A phenylalanine at the heart of the site: learning what a target asks of its binder

A phenylalanine sits in a loop on this target's surface, its greasy ring offered to any partner that can cover it. The target is the translation elongation factor EF1B beta/delta subunit guanine nucleotide exchange domain-containing protein from Phaeosphaeriaceae, a family of fungi, and the sequence used may be one domain of it. The binder is a 68-residue miniprotein. All the structures here, and all the effects on binding, come from a prediction model; none has been measured in a laboratory.

Target sequence: MSTPTPTPKPTPKTLVTLSIAPYSASTPIDSLKSHVLAITHDGLVWGNSSYVDVGFGIQKLHQNVVIEDTVSLEDLQEEIEGLGNGEWVQSTDVEGMQKI
Starting binder sequence: RPPLKPPFRWVEEDGREILPRPDPEEAGREVLRRLRARGERDFVARAEAMSPAEIYENYRKMYEAFVQ

Computed backbone of the complex, before any changes:
Amino acid sequence: MSTPTPTPKPTPKTLVTLSIAPYSASTPIDSLKSHVLAITHDGLVWGNSSYVDVGFGIQKLHQNVVIEDTVSLEDLQEEIEGLGNGEWVQSTDVEGMQKI
Amino acid sequence: RPPLKPPFRWVEEDGREILPRPDPEEAGREVLRRLRARGERDFVARAEAMSPAEIYENYRKMYEAFVQ
């Protein structure tokens, strides 16, 4: 769960849109989403989620997240890619990054 | 650590286009042939349950989703 405490001063933050591709249509996409949202780190706040149909009966998870400079995006992507004992996520890609 | 494999790059991984054909049915048959050649078992199984035109449409959708 993200911390409920707001920052009282301007802390550098980045809005990242992640595209999280499952291995197959058999990947439980709703469970994948729930496990992603359960990842917590200081300086990480999850945003909106959406599903994108990518063909062959497969959906991606598009997931917004706001991170402070102390959160390693590469480490976060690795953490997500490890979900489902490494069997749920084919890849994660950064669709966009915007300093906020 | 080992790189994760994408499902595959559909077009122009080496600069060549997979599907120069205007006919969706011919294009879909070509996609299936290429999936088989690459050993993409899960995608082959799904494609074999589709018409060739459906295979092509699903390929285009996946290409757009992974080439962005």

The phenylalanine is the target's Phe56. In the starting model, the binder's Phe43, Arg46, Met50, Asn58 and Met62 all pack against it. Close by, the binder's Lys61 forms a salt bridge with the target's Asp53, while Ala65 and Phe66 lie along the target's Val54 and Lys60. Each trial below makes one or two replacements in the current lead, which at the outset is the starting design. Try to answer each question before reading on.

Trial 1. Would the variant with proline in place of Lys5 and histidine in place of Met62 outcompete the current lead for the target?

Prediction: no, plausibly it would lose, and the starting design stays the lead. Lys5, in a loop, only grazes the target's Gln90. Met62, on the fourth helix, packs on Val54 and Phe56 and shares a backbone hydrogen bond with Val54. With both changes the model finds no dependable placement. Histidine is more polar than methionine, which may suit this greasy patch less, but the two replacements cannot be told apart.

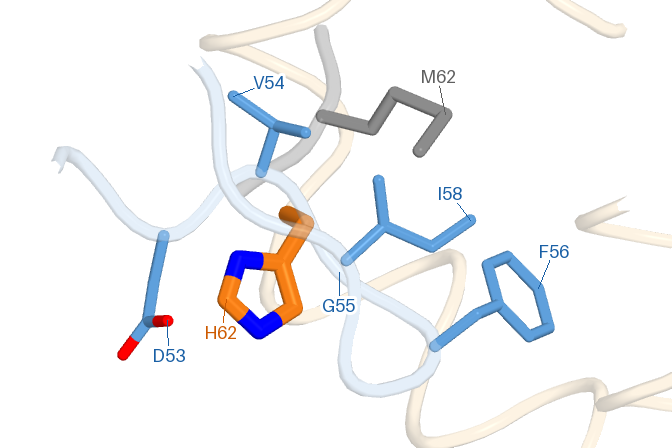
Histidine (orange) in place of Met62 (gray), with the target's Asp53, Val54, Gly55, Phe56 and Ile58 in blue. In every panel, a dashed line is a polar contact in that particular model; some don't hold up in repeat predictions, and the text doesn't count them.

Trial 2. Does isoleucine in place of Met62 improve binding, or is it a liability?

Prediction: it's a liability, and the lead does not change. The same contacts with the target's Val54 and Phe56 are at stake, and again no reliable pose emerges. Isoleucine is as greasy as the patch could ask, so side-chain shape probably matters here too: isoleucine branches right beside the backbone, and methionine does not.

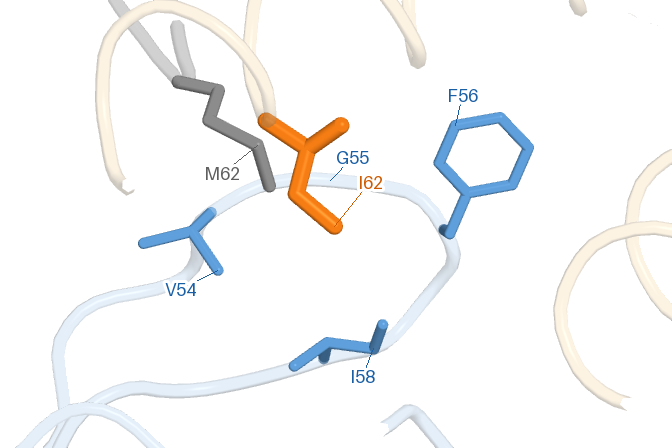
Isoleucine in place of Met62, near the target's Val54, Gly55, Phe56 and Ile58.

Trial 3. What is the expected affinity change for the variant with glycine in place of Pro20 and leucine in place of Val31?

Prediction: an increase, and this variant becomes the current lead. Neither position, on the first and second helices, has a steady contact with the target before or after. Elsewhere, the binder's Pro7 now packs on the target's Ser24, and Arg46 adds a hydrogen bond to the backbone of Ala25. The replacements may act indirectly, through the binder's own shape, but the contacts do not show how, or which one matters.

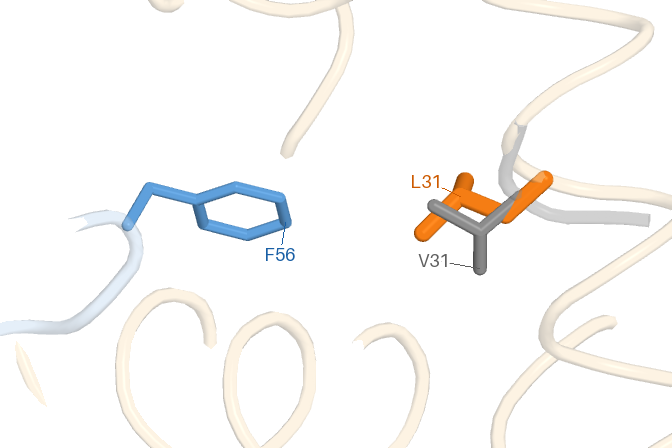
Leucine in place of Val31, with the old binder laid onto the new pose and the target's Phe56 shown.

Trial 4. Label the variant with tyrosine in place of Phe43 as gain, loss, or neutral with respect to binding.

Prediction: loss, so the lead from trial 3 stands. Phe43, on the third helix, packs on the target's Ala25, Phe56 and Ile58. Tyrosine keeps the last two but gives up Ala25, and the binder's Met62 loses its packing on Gly55. A likely reason is that tyrosine brings a polar hydroxyl to a largely greasy surface.

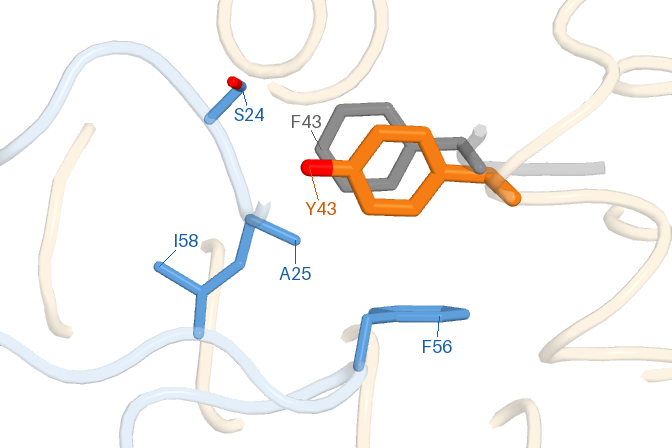
Tyrosine in place of Phe43, near the target's Ser24, Ala25, Phe56 and Ile58.

Trial 5. Is serine in place of Lys61 likely to make the binder stickier toward the target?

Prediction: no, likely far less sticky, and the lead is kept. Lys61, on the fourth helix, packs on the target's Asp53 and Val54 and pairs its positive charge with Asp53. With serine, the model cannot place the binder with confidence. Serine is short and uncharged, so it presumably can replace neither the packing nor the charge pairing.

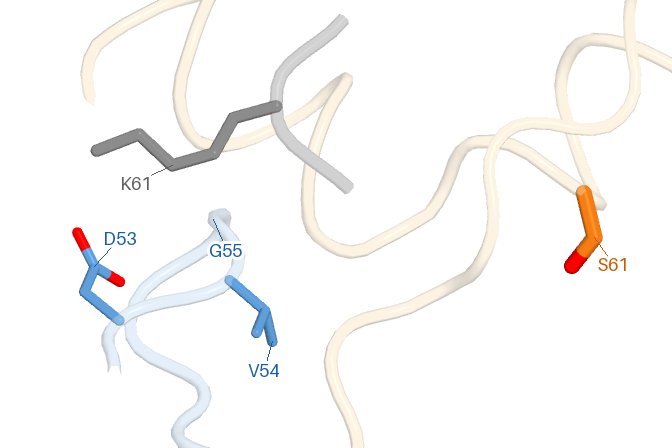
Serine in place of Lys61, laid onto the earlier design's pose, near the target's Asp53, Val54 and Gly55.

Trial 6. Would the variant with methionine in place of Arg46 and tryptophan in place of Met50 outcompete the current lead for the target?

Prediction: no, plausibly it would lose by a wide margin, and the lead holds. Arg46 packs on the target's Phe56 and hydrogen-bonds to the backbone of Ala25 and Phe56; Met50 also packs on Phe56. Both sets of contacts go when the pose becomes uncertain. Methionine's side chain cannot make arginine's hydrogen bonds, which may contribute, but tryptophan's share is unknown.

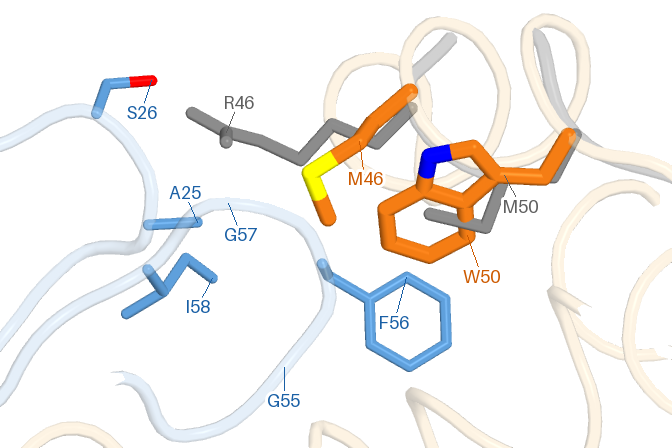
Methionine in place of Arg46 and tryptophan in place of Met50, laid onto the earlier design's pose, near the target's Ala25, Ser26, Gly55, Phe56, Gly57 and Ile58.

Trial 7. Does the pair of serine in place of Phe8 and valine in place of Met62 improve binding, or is it a liability?

Prediction: it's a serious liability, and the lead stays put. Phe8, on the first helix, packs on the target's Tyr23, Ser24, Ile58 and Gln90; serine merely brushes Gln90. Valine keeps the backbone hydrogen bond with Val54 and the packing on Gly55 and Phe56, but not the packing on Val54 and Ile58. Contacts from the binder's Leu4, Pro7 and Arg46 disappear too, though Phe66 gains Ile58. Serine is probably too small to fill phenylalanine's place, yet the pair leaves the blame shared.

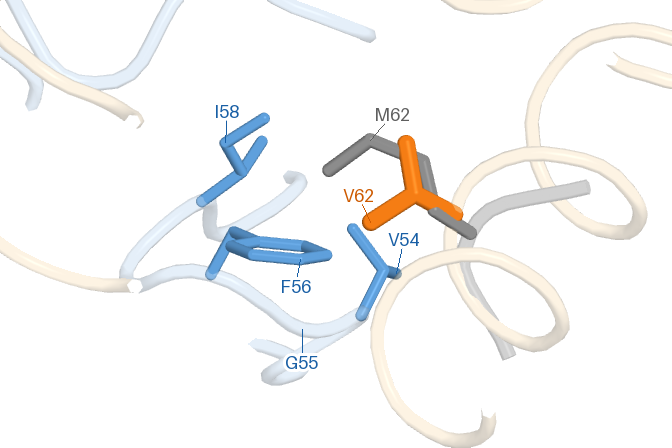
Valine in place of Met62, near the target's Val54, Gly55, Phe56 and Ile58.

Trial 8. What is the expected affinity change for the variant with isoleucine in place of Lys61?

Prediction: a large decrease, with the lead unchanged. The packing on the target's Asp53 and Val54 and the salt bridge with Asp53 have no trustworthy successor. Isoleucine offers greasy bulk but no charge, which suggests that bulk alone does not meet the need beside an aspartate.

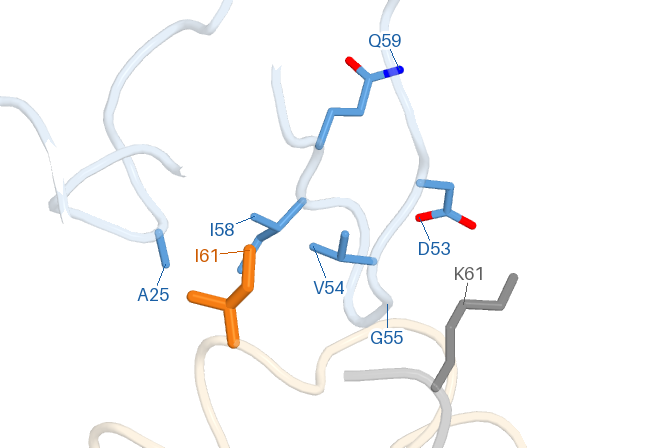
Isoleucine in place of Lys61, laid onto the earlier design's pose, near the target's Ala25, Asp53, Val54, Gly55, Ile58 and Gln59.

Trial 9. Label the variant with valine in place of Phe8 and glycine in place of Arg46 as gain, loss, or neutral with respect to binding.

Prediction: loss, and a large one; the lead survives. Phe8's packing on the target's Tyr23, Ser24, Ile58 and Gln90 and Arg46's hydrogen bonds to the backbone of Ala25 and Phe56 both drop out of a pose that is no longer secure. Both new side chains are much smaller, so lost contact area is a fair guess, without saying which loss weighs more.

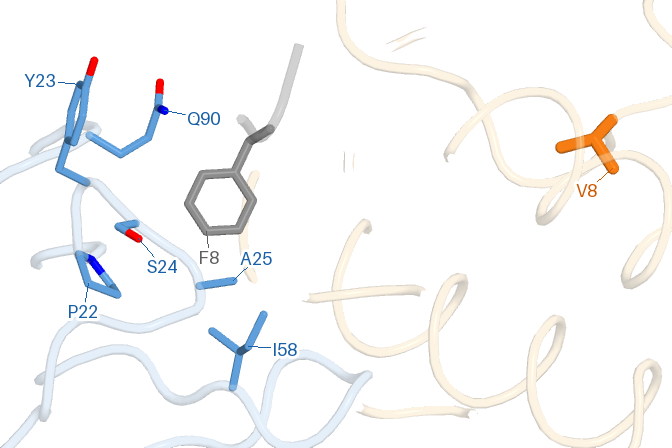
Valine in place of Phe8, laid onto the earlier design's pose, near the target's Pro22, Tyr23, Ser24, Ala25, Ile58 and Gln90.

Trial 10. Is the pair of valine in place of Pro7 and tyrosine in place of Phe66 likely to make the binder stickier toward the target?

Prediction: no, likely less sticky, and the lead remains. Tyrosine at 66, on the fourth helix, keeps phenylalanine's packing on the target's Ala21 and Val54, and adds Gln90 and a hydrogen bond to the backbone of Pro22. Meanwhile Pro7's packing on Tyr23 and Ser24 shrinks to a light touch on Tyr23, and the binder's Met62 loses Gly55. The new contacts evidently do not make up for the rest, but the trial cannot say which replacement costs more.

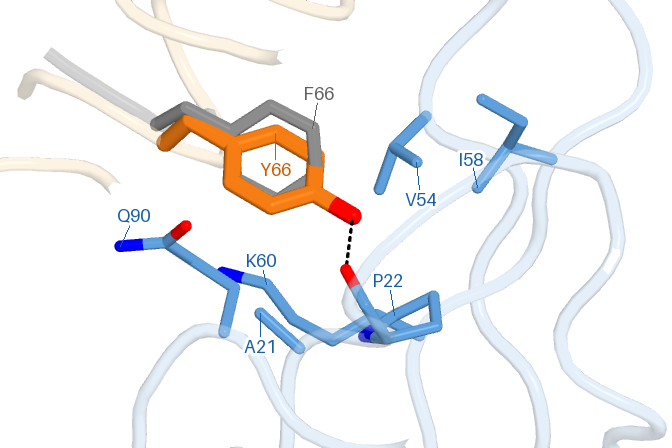
Tyrosine in place of Phe66, near the target's Ala21, Pro22, Val54, Ile58, Lys60 and Gln90.

Trial 11. Would the variant with leucine in place of Phe8 and tryptophan in place of Leu31 outcompete the current lead for the target?

Prediction: no, plausibly it would lose heavily, and the lead is retained. Phe8 has its four target neighbors, Tyr23, Ser24, Ile58 and Gln90; Leu31 has no steady one. After the change neither position is placed with confidence. Leucine is greasy but lacks an aromatic ring, which may matter at position 8, although the tryptophan could be responsible as well.

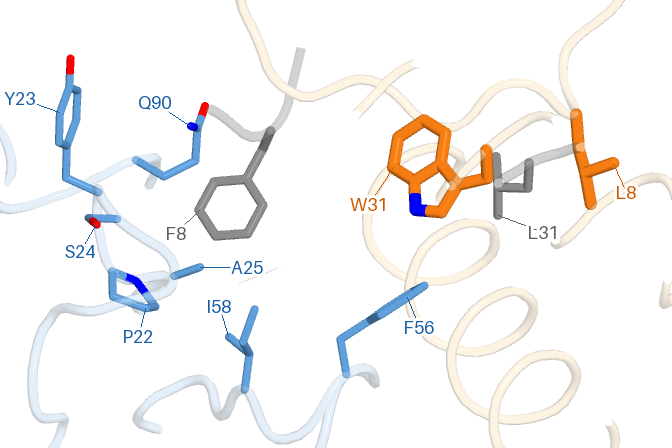
Leucine in place of Phe8 and tryptophan in place of Leu31, laid onto the earlier design's pose, near the target's Pro22, Tyr23, Ser24, Ala25, Phe56, Ile58 and Gln90.

Trial 12. Does valine in place of Lys61 improve binding, or is it a liability?

Prediction: it's a major liability, and the lead carries on. The lysine's contacts with the target's Asp53 and Val54 are again left without a dependable replacement. Valine is shorter than lysine and uncharged, so it likely has nothing to offer Asp53.

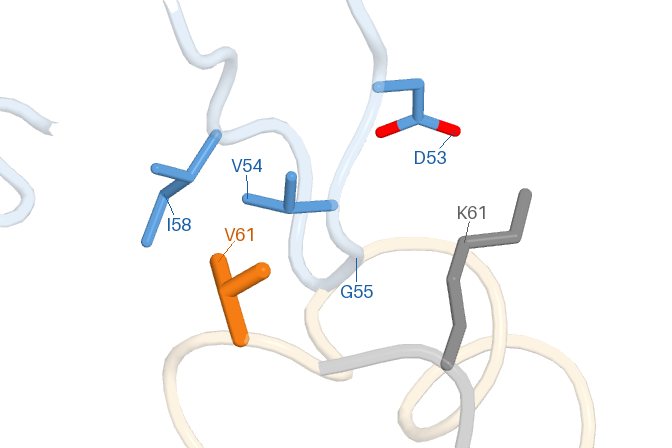
Valine in place of Lys61, laid onto the earlier design's pose, near the target's Asp53, Val54, Gly55 and Ile58.

Trial 13. What is the expected affinity change for the variant with asparagine in place of Lys61?

Prediction: a large decrease, and the lead is untouched. The salt bridge with the target's Asp53 and the packing on Asp53 and Val54 vanish along with the confident pose. Asparagine is polar but neutral, so polarity without the positive charge and length of lysine appears not to be enough.

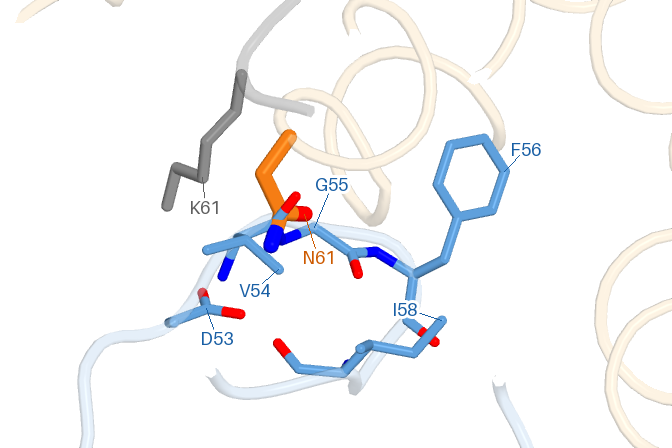
Asparagine in place of Lys61, laid onto the earlier design's pose, near the target's Asp53, Val54, Gly55, Phe56 and Ile58.

Trial 14. Label the variant with leucine in place of Met62 as gain, loss, or neutral with respect to binding.

Prediction: gain, and this variant becomes the current lead. Leucine keeps the backbone hydrogen bond with the target's Val54 and the packing on Val54 and Phe56, but drops Gly55 and Ile58. The binder's Phe66 picks up Pro22, while Trp10 loses Phe56 and Lys61 loses its salt bridge with Asp53. Leucine is greasy and suits the patch, but the contacts on balance do not explain the improvement.

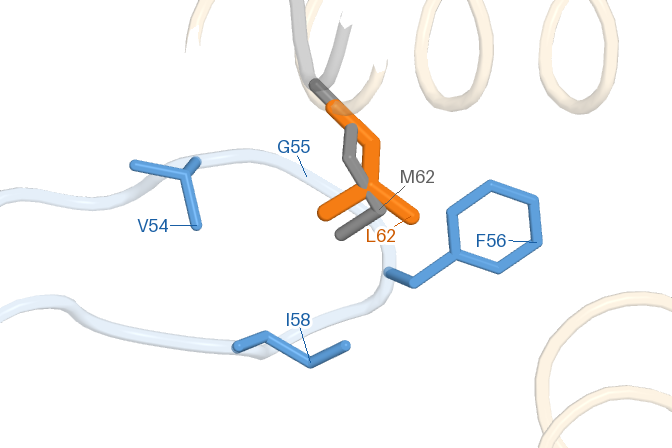
Leucine in place of Met62, near the target's Val54, Gly55, Phe56 and Ile58.

Trial 15. Is methionine in place of Phe66 likely to make the binder stickier toward the target?

Prediction: yes, likely stickier, and the variant takes over as the current lead. Phe66 packs on the target's Ala21, Pro22, Val54 and Gln90; methionine packs on Ala21 and Lys60 only. Elsewhere, the binder's Trp10 regains its packing on Phe56, while Leu62 no longer packs on Val54. The return of Trp10 may help, but a simple tally of contacts would not foretell this result.

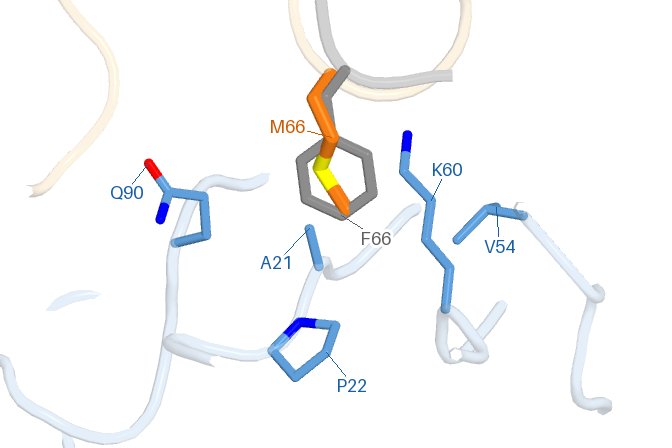
Methionine in place of Phe66, near the target's Ala21, Pro22, Val54, Lys60 and Gln90.

Trial 16. Would the variant with arginine in place of Pro2 outcompete the current lead for the target?

Prediction: no, plausibly it would lose by a long way, and the lead from trial 15 stays. Pro2, in a loop, has no steady target contact, whereas arginine packs on the target's Glu81 and forms a salt bridge with it. The backbone of the binder's Pro6 also gains a hydrogen bond to Tyr23. But Trp10 loses Phe56 and Phe43 loses Ala25. Those greasy losses may outweigh the new charge pairing, though they hardly account for so large a drop.

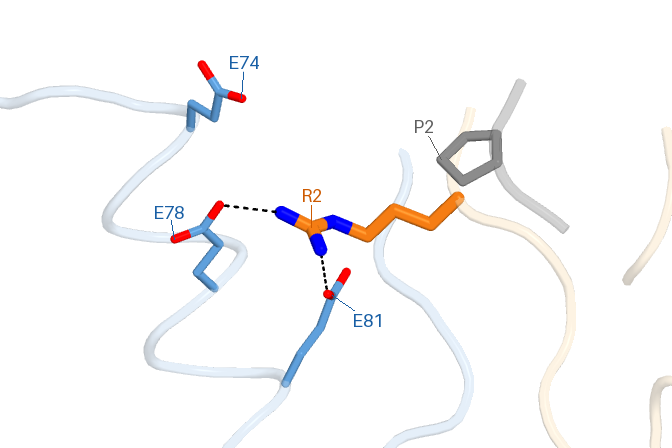
Arginine in place of Pro2, with the old binder laid onto the new pose, near the target's Glu74, Glu78 and Glu81.

Trial 17. Does the pair of arginine in place of Pro2 and tyrosine in place of Phe8 improve binding, or is it a liability?

Prediction: it's a heavy liability, and the lead is kept. Neither new side chain is placed with confidence, so arginine's pairing with the target's Glu81 is not seen here, and Phe8's packing on Tyr23, Ser24, Ile58 and Gln90 is gone. Arginine at position 2 is costly by itself in trial 16; what the tyrosine adds cannot be read from this pair.

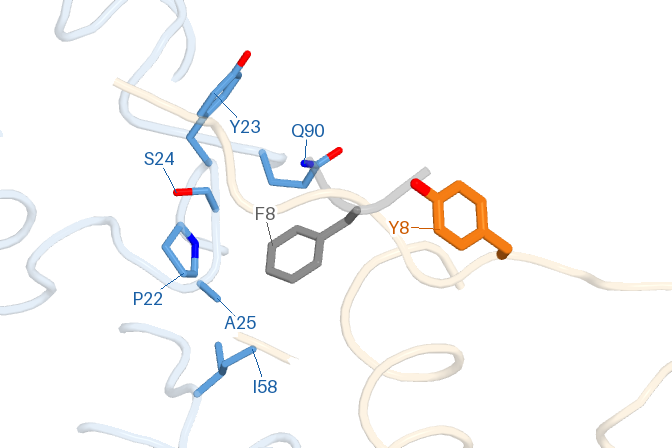
Tyrosine in place of Phe8, from the variant that also changes Pro2, laid onto the earlier design's pose, near the target's Pro22, Tyr23, Ser24, Ala25, Ile58 and Gln90.

Trial 18. What is the expected affinity change for the variant with tyrosine in place of Phe8 alone?

Prediction: a large decrease, and the lead is unmoved. This isolates the tyrosine, and it is enough to cost the confident pose and phenylalanine's four target contacts. Tyrosine keeps the aromatic ring and adds only a hydroxyl, so the site around Phe8 probably has little tolerance for the extra size or polarity.

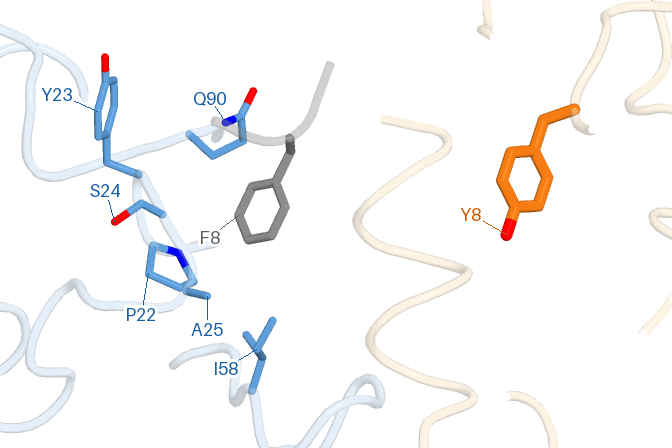
Tyrosine in place of Phe8 as a single replacement, laid onto the earlier design's pose, near the target's Pro22, Tyr23, Ser24, Ala25, Ile58 and Gln90.

Trial 19. Label the variant with isoleucine in place of Leu4 as gain, loss, or neutral with respect to binding.

Prediction: loss, and a large one; the lead remains the design from trial 15. Leu4, in a loop, packs on the target's Gln90, and isoleucine only skims it. The binder's Trp10 also loses its packing on Phe56. The two side chains are equally greasy and the same size, so shape is the likely difference, though the contacts do not explain why the cost is so high.

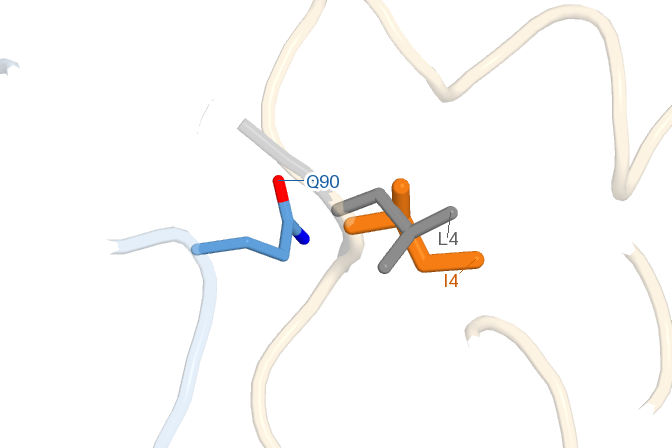
Isoleucine in place of Leu4, near the target's Gln90.

The best design overall is therefore the one from trial 15. It carries glycine at 20, leucine at 31, leucine at 62 and methionine at 66, and it is predicted to bind far better than the starting design, with a confident modelled interface.

Final binder sequence: RPPLKPPFRWVEEDGREILGRPDPEEAGRELLRRLRARGERDFVARAEAMSPAEIYENYRKLYEAMVQ

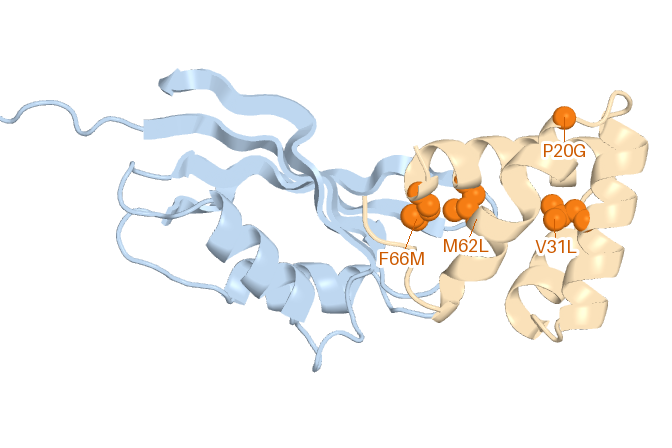
The whole final complex, with the target in pale blue, the binder in pale orange and the side chains that differ from the start as orange spheres.

What does this target want from a binder? The predictions favor a mostly greasy cover over the target's Phe56. In the final model Trp10, Phe43, Arg46, Met50, Asn58, Tyr59 and Leu62 all pack on it. Position 43 favors phenylalanine over tyrosine. Position 62 favors leucine, then methionine, over isoleucine; histidine and valine also fare badly there, but only alongside other changes.

Position 8 favors phenylalanine, set among the target's Tyr23, Ser24, Ile58 and Gln90. Tyrosine alone is predicted to be very costly, and serine, valine and leucine all appear in variants that fall far behind, each with a second change. Nearby, leucine suits position 4 better than isoleucine, and proline at 7 is worth keeping, though its one replacement is never tested alone.

Position 61 favors lysine: serine, isoleucine, valine and asparagine are each far worse. Its positive charge near the target's Asp53 is the likely reason, but not a complete one, since the final model packs Lys61 on Val54 without showing the salt bridge. Arginine at 46 offers hydrogen bonds to the backbone of Ala25 and Phe56 and seems worth keeping, with the caution that both of its replacements come with another change. Position 66 favors methionine over phenylalanine.

What to avoid, on these predictions, is adding a hydroxyl to the phenylalanines at 8 and 43, removing the charge at 61, or reaching for the target's Glu81 with arginine at position 2. That last case carries the broadest lesson: a new contact is no guarantee of a better predicted binder, and replacements that never touch the target, like the pair in trial 3, can still come with a gain.